Researcher: The target is a CapF C-terminal domain-containing protein (capsular polysaccharide assembly) from a Deltaproteobacteria bacterium: MRGVSVRPVQTFTDPRGVLEKLHPEPVLGEVYLVRVAPGASRGHHLHRRMGEWFTAISGRGVLGLFAPETGELEHLPLHGARVYVPPGVAHALFAEVGDAPWVVLACAEGGHDPEDVERVVVPGPGGEGW

The starting minibinder has 77 residues: SEERKKKLLREFRKKQRKIYRKLERQYNRAERKAERRARRGDPDAGEELFKEIRKLFKQYRKKVKKLKKEYRRELNQ

Modelled complex:
Amino acid sequence: MRGVSVRPVQTFTDPRGVLEKLHPEPVLGEVYLVRVAPGASRGHHLHRRMGEWFTAISGRGVLGLFAPETGELEHLPLHGARVYVPPGVAHALFAEVGDAPWVVLACAEGGHDPEDVERVVVPGPGGEGW
Amino acid sequence: SEERKKKLLREFRKKQRKIYRKLERQYNRAERKAERRARRGDPDAGEELFKEIRKLFKQYRKKVKKLKKEYRRELNQ
Repeated sequence: MRGVSVRPVQTFTDPRGVLEKLHPEPVLGEVYLVRVAPGASRGHHLHRRMGEWFTAISGRGVLGLFAPETGELEHLPLHGARVYVPPGVAHALFAEVGDAPWVVLACAEGGHDPEDVERVVVPGPGGEGW
Repeated sequence: SEERKKKLLREFRKKQRKIYRKLERQYNRAERKAERRARRGDPDAGEELFKEIRKLFKQYRKKVKKLKKEYRRELNQ
């Protein structure tokens, strides 16, 4: 999808544990967690001027990406990845059905602006486990 | 021709938008129903909403998949 970037999460492992560099750029705006209940979804919007980075912390799910202008639709699992969602791309977070929430880190390019948000229903992945 | 391809794409997008608008109406109706149930204290409102929405997404994906197959066939004529 145009403007979406998928980058690997850089990790460093030794006998003491693992370091994961979830957002290796300067923080430009809001940083927050989204905890999505099993089988639920959250987001279902686009921003007109602001982009966001998403990366998975724990649990299982997919990031849904939808271009309202073309109807283009993608679902990305975020395994070991961080994804940039540009302005104009609608997005939502879909948690797998199961026992644990899907926890996702979001790093926005600016502060919260409710006038920059447009509600857009993003079609989910569907099928078994969803 | 290039003109034929542009026309087919416009027609495909028009049909897909109609399918999507139906999904949007169904999704919003399901949410409003769940909100009313939750206000009345129904503990199952959230889980029943999620089940209904997953069904709506499955139906949407089926319809769009069928539409894409038709579009691809017409491009290959």

How does it sit?

Modeller: Two binder helices lie against the target's loop around Val121 and Pro123. The first also reaches target Thr70, His44 and Arg119, the second Ala40, Phe94 and Trp130. All structures here, and all verdicts on binding, are computed rather than measured.

Researcher: The first trial combines Leu23Ile, Glu24Asp and Glu31Asp. Binder Leu23 rests on target Pro123, Glu24 grazes Val121, and Glu31 forms a salt bridge with Arg119. What happens?

Modeller: Predicted binding is greatly reduced, and no reliable pose emerges. Altered branching and shorter acids may spoil the fit, but their effects are inseparable here.

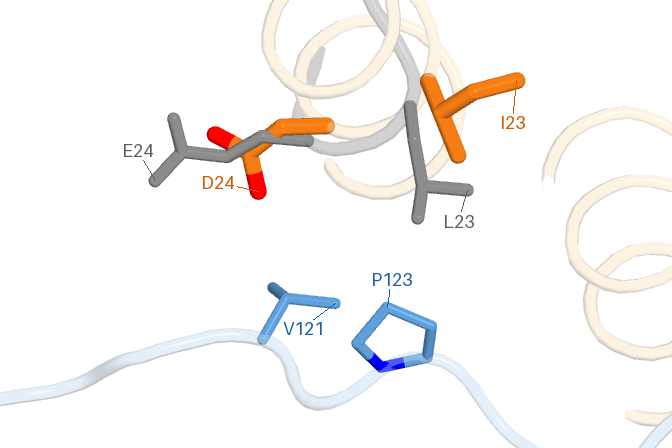
Glu24Asp and Leu23Ile overlaid on the earlier pose near target Val121 and Pro123, with old side chains gray, new ones orange and target residues blue. These views use one predicted model apiece and draw its polar contacts as dashes; only those that persist from model to model count as bonds in the text.

Researcher: And Arg54Gln? The arginine hydrogen-bonds to the backbones of target Gly39 and Trp130 and touches Val97 and Trp130.

Modeller: The modelled interaction gets weaker. Glutamine keeps only the Trp130 contacts, probably lacking the reach to bridge both backbones.

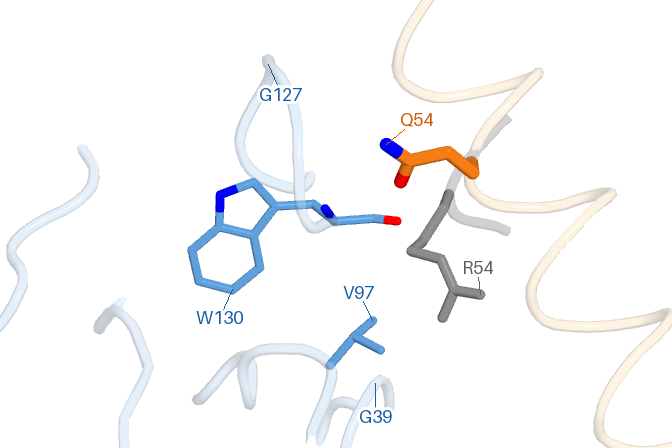
Arg54Gln near target Gly39, Val97 and Trp130.

Researcher: What about Glu31Asp alone, at the salt bridge to target Arg119?

Modeller: It is inferior by the score. Aspartate hardly reaches Arg119, and binder Arg54 loses its bond to target Trp130. The right charge apparently needs the right length.

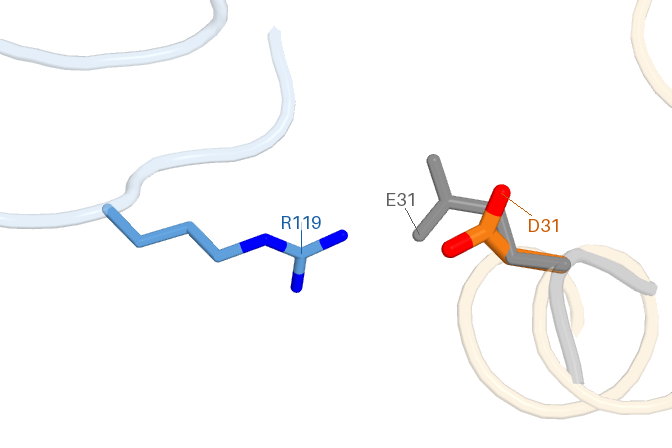
Glu31Asp beside target Arg119.

Researcher: Next is Tyr20His. The tyrosine lies against target Phe66, Val121 and Pro123 and hydrogen-bonds to the Val121 backbone.

Modeller: Predicted binding is improved, making this the incumbent, the design to beat. Histidine keeps the backbone bond and touches Phe66 and Pro123. Binder Leu23 and Glu24 now pack against target Val121, and Glu24 bonds to its backbone. The smaller ring may let the helix settle closer.

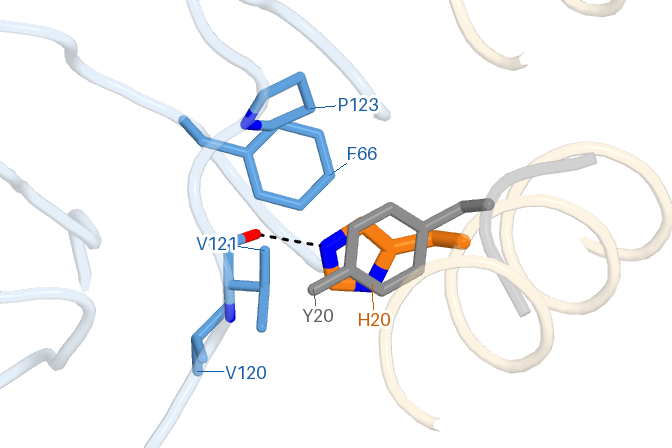
Tyr20His among target Phe66, Val121 and Pro123.

Researcher: Then come His20Ile, Tyr27Thr and Phe50Lys. Besides the His20 contacts, binder Tyr27 bonds to target His44 and packs there and on Val121, while Phe50 covers Gly39 and Ala40.

Modeller: This variant is less likely to bind, by the model. It sits differently, with Ile20 on target Pro77, Thr27 brushing His79, and Lys50 on Pro8 near the like-charged Arg7. Losing three rings may undo the original fit.

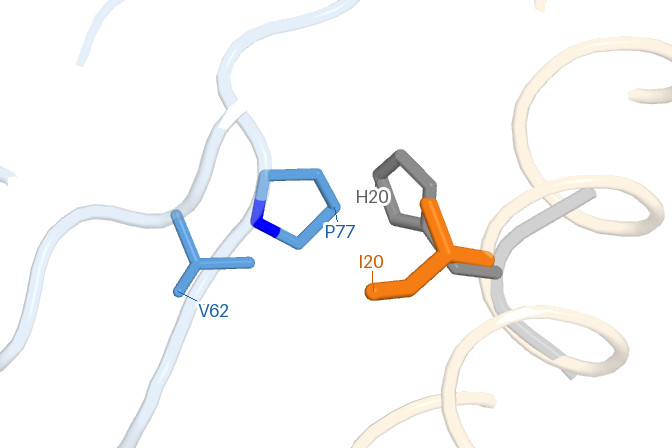
His20Ile near target Val62 and Pro77, with the old binder overlaid on the new pose.

Researcher: How about Arg13Glu, Phe50Tyr and Phe57Tyr? Binder Arg13 touches target Thr70, Phe50 touches Gly39 and Ala40, and Phe57 lies on Phe94, Pro123 and Gly124.

Modeller: Together they are predicted to weaken binding sharply. Yet Glu13 and Tyr57 keep those partners, Tyr50 keeps Ala40, and binder Arg17 gains a bond to the target's Glu69 backbone. The contacts don't explain the drop.

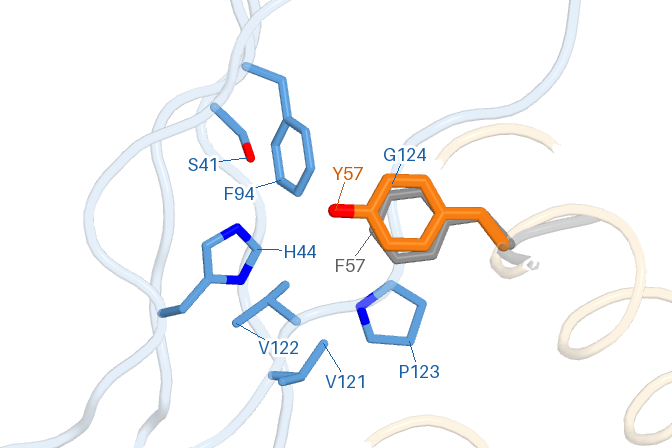
Phe57Tyr near target Phe94, Pro123 and Gly124.

Researcher: And Gln16Asp, Phe50Glu and Tyr60Phe? The old residues rest on target Gly71, the Gly39–Ala40 pair and Pro123, respectively.

Modeller: The score is far inferior, with no dependable pose. Two new acids against uncharged surface could be costly, though no replacement can be singled out.

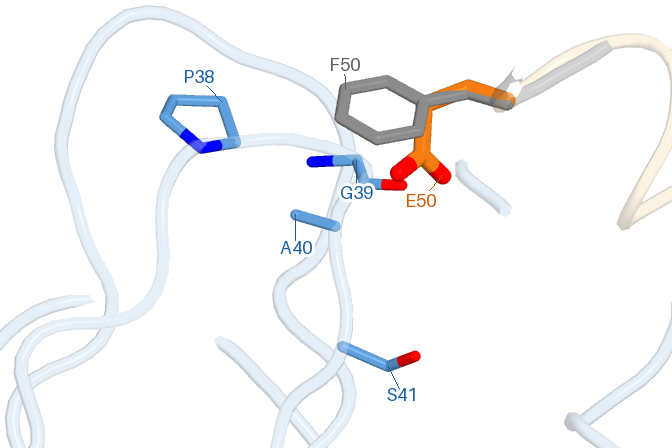
Phe50Glu overlaid on the earlier pose by target Gly39 and Ala40.

Researcher: What does Ala34Ser do? That alanine has no persistent target contact.

Modeller: Predicted binding is essentially unchanged. Serine finds no steady partner either, and the incumbent keeps alanine.

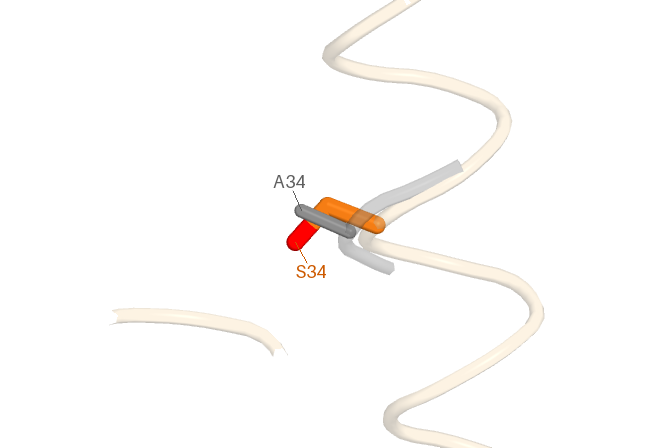
Ala34Ser, with no target residue close enough to draw.

Researcher: Now Tyr27Phe, Phe50His and Tyr60Lys. Binder Tyr27 engages target His44 and Val121, Phe50 covers Gly39 and Ala40, and Tyr60 meets Pro123.

Modeller: The modelled interaction gets much weaker, and placement becomes uncertain. Phenylalanine lacks the hydroxyl for bonding to His44, and lysine offers proline no ring, so several losses may add up.

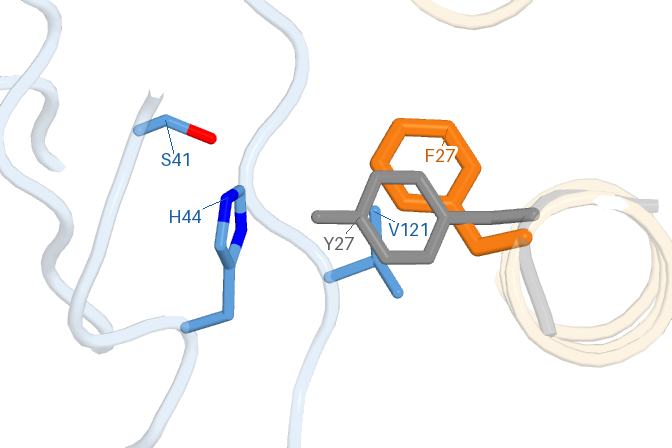
Tyr27Phe overlaid on the earlier pose near target His44 and Val121.

Researcher: What of His20Met, Glu24Ile and Tyr27Ile? Binder His20 and Glu24 bond to the target's Val121 backbone, and Tyr27 to His44.

Modeller: Predicted binding is reduced. The binder relocates, with Met20 on target Val62, His75 and Pro77, Ile24 on Pro77 and His79, and Ile27 on His79. These nonpolar side chains cannot supply the hydrogen bonds that probably position the helix.

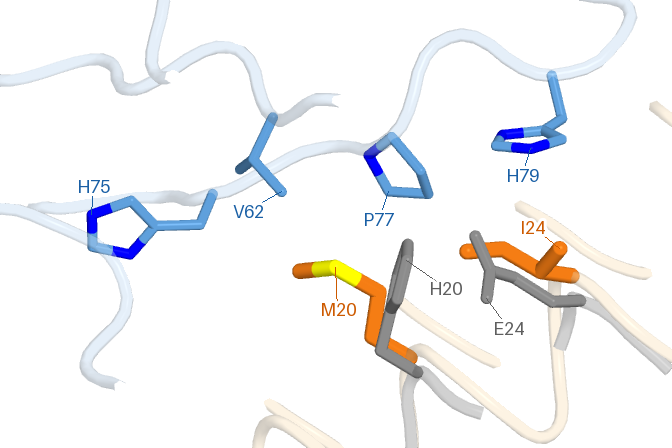
His20Met and Glu24Ile near target Val62, His75, Pro77 and His79, with the old binder overlaid on the new pose.

Researcher: And Leu23His, where leucine sits on target Val121 and Pro123?

Modeller: It is much less likely to bind, by the model. Histidine only skims both, although binder Tyr27 gains a bond to target Ser41. A flat, polar ring seems a poor match for this greasy patch.

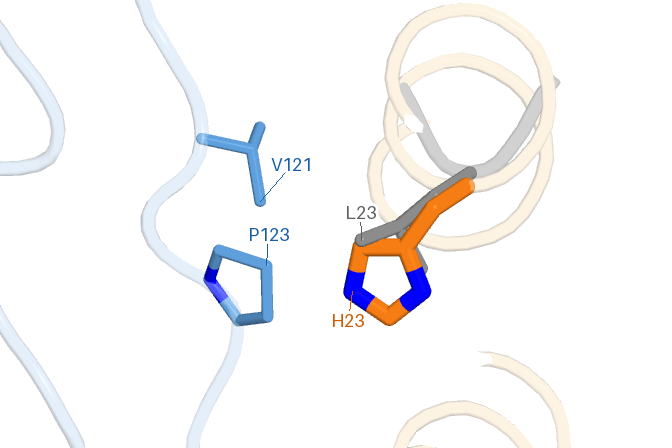
Leu23His beside target Val121 and Pro123.

Researcher: Next are Arg17Asn, Glu24Ile and Arg61Leu. Binder Arg17 grazes target Pro68 and Glu69, Glu24 bonds to the Val121 backbone, and Arg61 bonds to the Gly124 and Pro125 backbones and touches Gly126.

Modeller: Predicted binding falls steeply, leaving no trustworthy pose. Isoleucine and leucine cannot make those backbone bonds, which is a plausible cause.

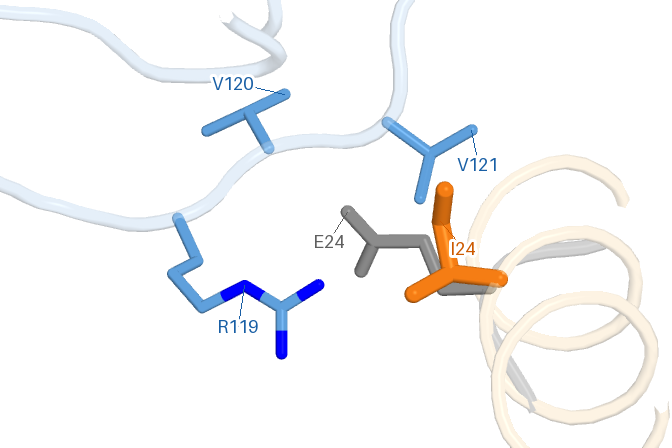
Glu24Ile overlaid on the earlier pose near target Val120 and Val121.

Researcher: What about Phe50Tyr alone, over target Gly39 and Ala40?

Modeller: It is about level by the score, so the incumbent stays. Tyrosine touches target Gly39, Val97, Gly129 and Trp130 and bonds to the Gly129 backbone. Binder Ile53 and Phe57 gain contact with Trp130, while Arg54 trades its Trp130 bond for Gly129. More contacts need not mean a better score.

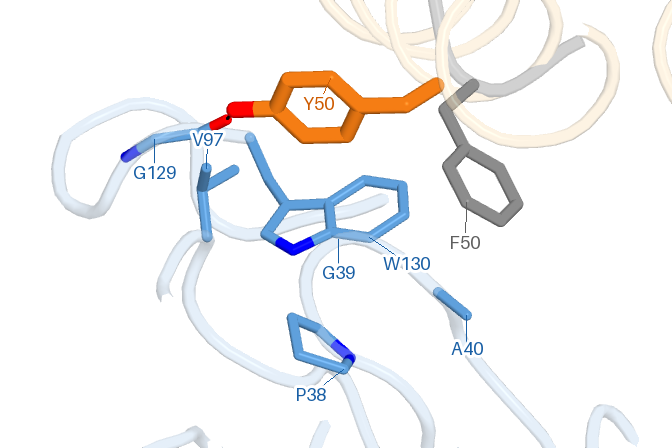
Phe50Tyr near target Gly39, Val97, Gly129 and Trp130.

Researcher: And Arg13Met, where arginine leans on target Thr70?

Modeller: That is predicted to weaken binding. Methionine just brushes Glu69 and Thr70, and binder Arg54 loses its bond to target Trp130. Arginine's positive charge may suit this acidic loop.

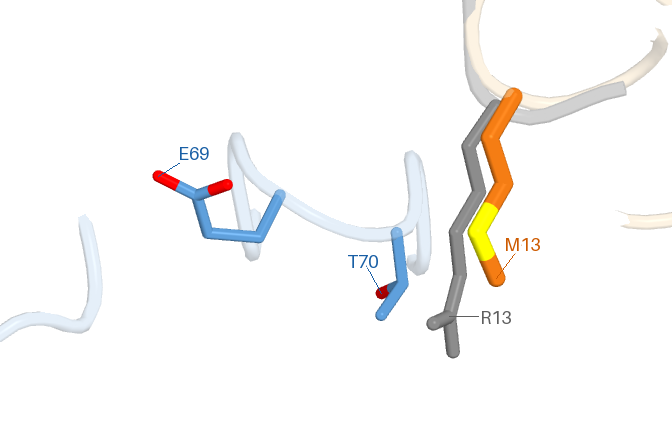
Arg13Met near target Glu69 and Thr70.

Researcher: How does Leu23Glu fare against the leucine's partners, target Val121 and Pro123?

Modeller: The modelled interaction gets far weaker, without a credible pose. As with histidine, the likely problem is polarity on a nonpolar patch, now with a full charge.

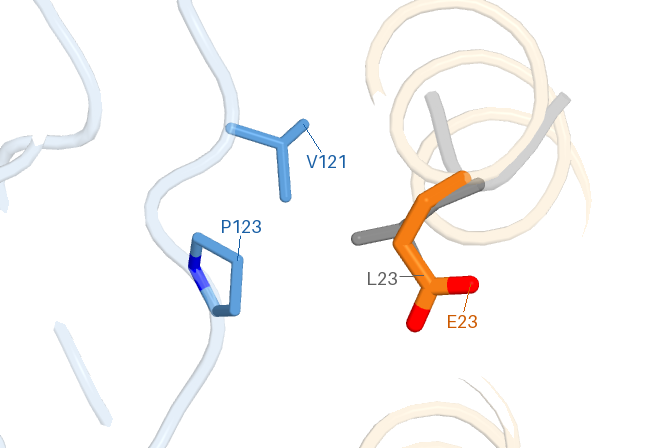
Leu23Glu overlaid on the earlier pose by target Val121 and Pro123.

Researcher: Then Gln16Asn, Glu24Gln and Phe50Tyr. Binder Gln16 touches target Gly71, Glu24 packs on Val121 and bonds to its backbone, and Phe50 covers Gly39 and Ala40.

Modeller: This is superior by the score, and all three replacements join the incumbent. Asn16 scarcely meets Gly71, Gln24 keeps its Val121 contacts and adds Val120, and Tyr50 touches Ala40 and Trp130 and bonds to the Ser41 backbone. Binder Arg17 gains a bond to target Glu69, and His20 and Phe57 pack on Val121, though Arg54 and Arg61 lose bonds to Trp130 and Pro125. A neutral amide may suit the Val121 backbone better than an acid. Tyr50 alone made no difference, but neither other replacement is isolated.

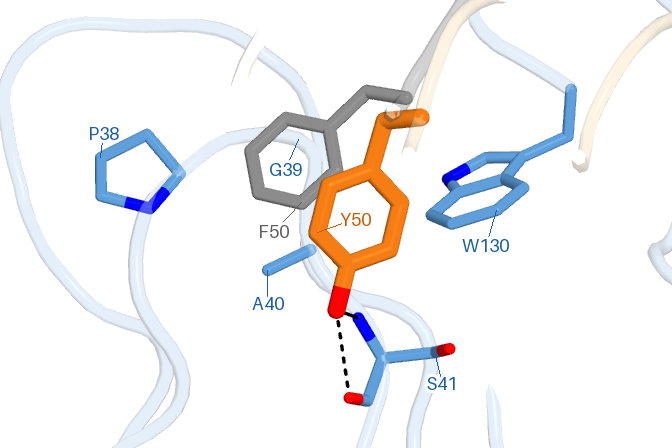
Phe50Tyr near target Ala40, Ser41 and Trp130.

Researcher: What about Asn16Gln, Phe57His and Tyr60His? Binder Asn16 skims target Gly71, Phe57 contacts Phe94, Val121, Pro123, Gly124 and Trp130, and Tyr60 rests on Pro123.

Modeller: Predicted binding is heavily reduced. Gln16 packs on Gly71 and His60 keeps Pro123, but His57 loses Phe94 and Val121 while bonding to the Gly124 backbone. Binder Arg17 and Tyr50 lose their backbone bonds, though Tyr27 and Arg61 gain bonds. Thinner nonpolar packing may contribute.

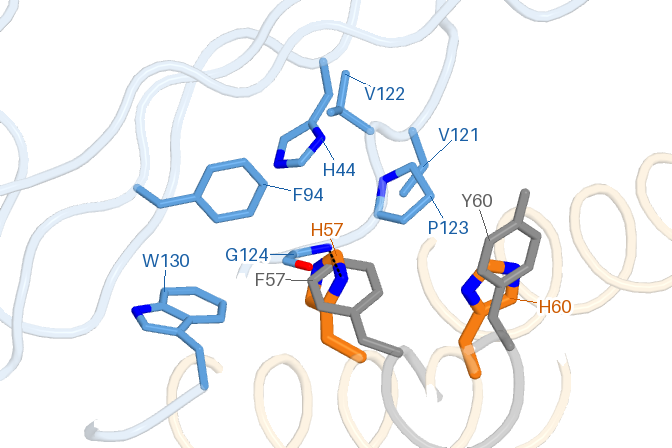
Phe57His and Tyr60His near target Phe94, Val121, Pro123 and Trp130.

Researcher: And Arg13Glu, Phe57Tyr and Arg61Lys? Binder Arg13 touches target Thr70, Phe57 has those same five partners, and Arg61 touches Gly126 and bonds to the Gly124 and Trp130 backbones.

Modeller: It is less likely to bind, by the model. Glu13 keeps Thr70, Tyr57 loses Val121 and Trp130, and Lys61 bonds to Gly124 and Pro125. Binder Arg17 gains a salt bridge with target Glu69, seemingly too little to offset the lost packing.

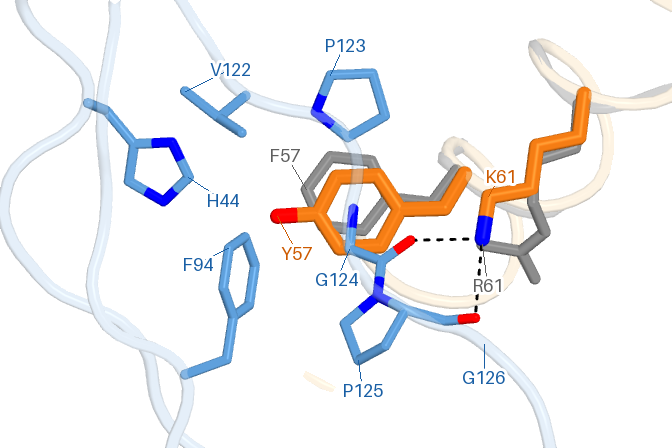
Phe57Tyr and Arg61Lys near target Phe94, Pro123, Gly124 and Pro125.

Researcher: Which design comes out best?

Modeller: The one carrying Gln16Asn, Tyr20His, Glu24Gln and Phe50Tyr. Its predicted binding is far better than the start's, and its interface is modelled with confidence: SEERKKKLLREFRKKNRKIHRKLQRQYNRAERKAERRARRGDPDAGEELYKEIRKLFKQYRKKVKKLKKEYRRELNQ

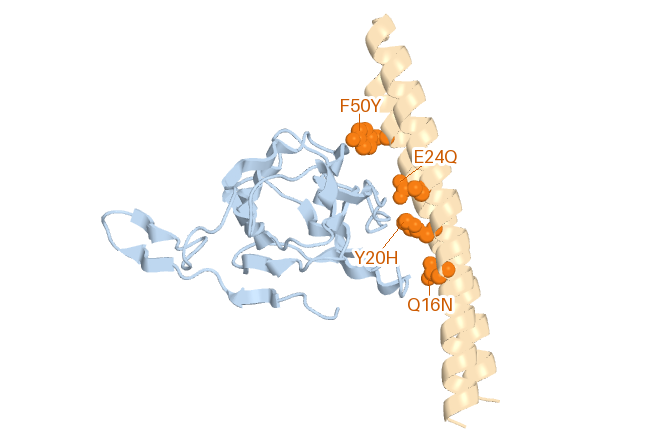
The final complex, with the target pale blue, the binder pale orange and the side chains that differ from the start as orange spheres.

Researcher: So what does this target want?

Modeller: The predictions favor nonpolar cover over target Val121 and Pro123, from binder Leu23, Phe57 and Tyr60, with Tyr27 beside target His44. Around that, they favor hydrogen bonds to exposed backbone, with binder His20 and Gln24 reaching target Val121, and Arg61 reaching Gly124 and Trp130. Long charged side chains suit the edges: binder Glu31 for target Arg119, Arg13 by Thr70 and Arg54 by Trp130. Binder position 50 accepts phenylalanine or tyrosine.

They disfavor polar residues at binder position 23, shorter ones at 31 and 54, and methionine at 13. Variants that strip hydrogen bonding from 20, 24 or 27, or put a more polar ring at 57, also score worse, though those replacements only appear in combinations.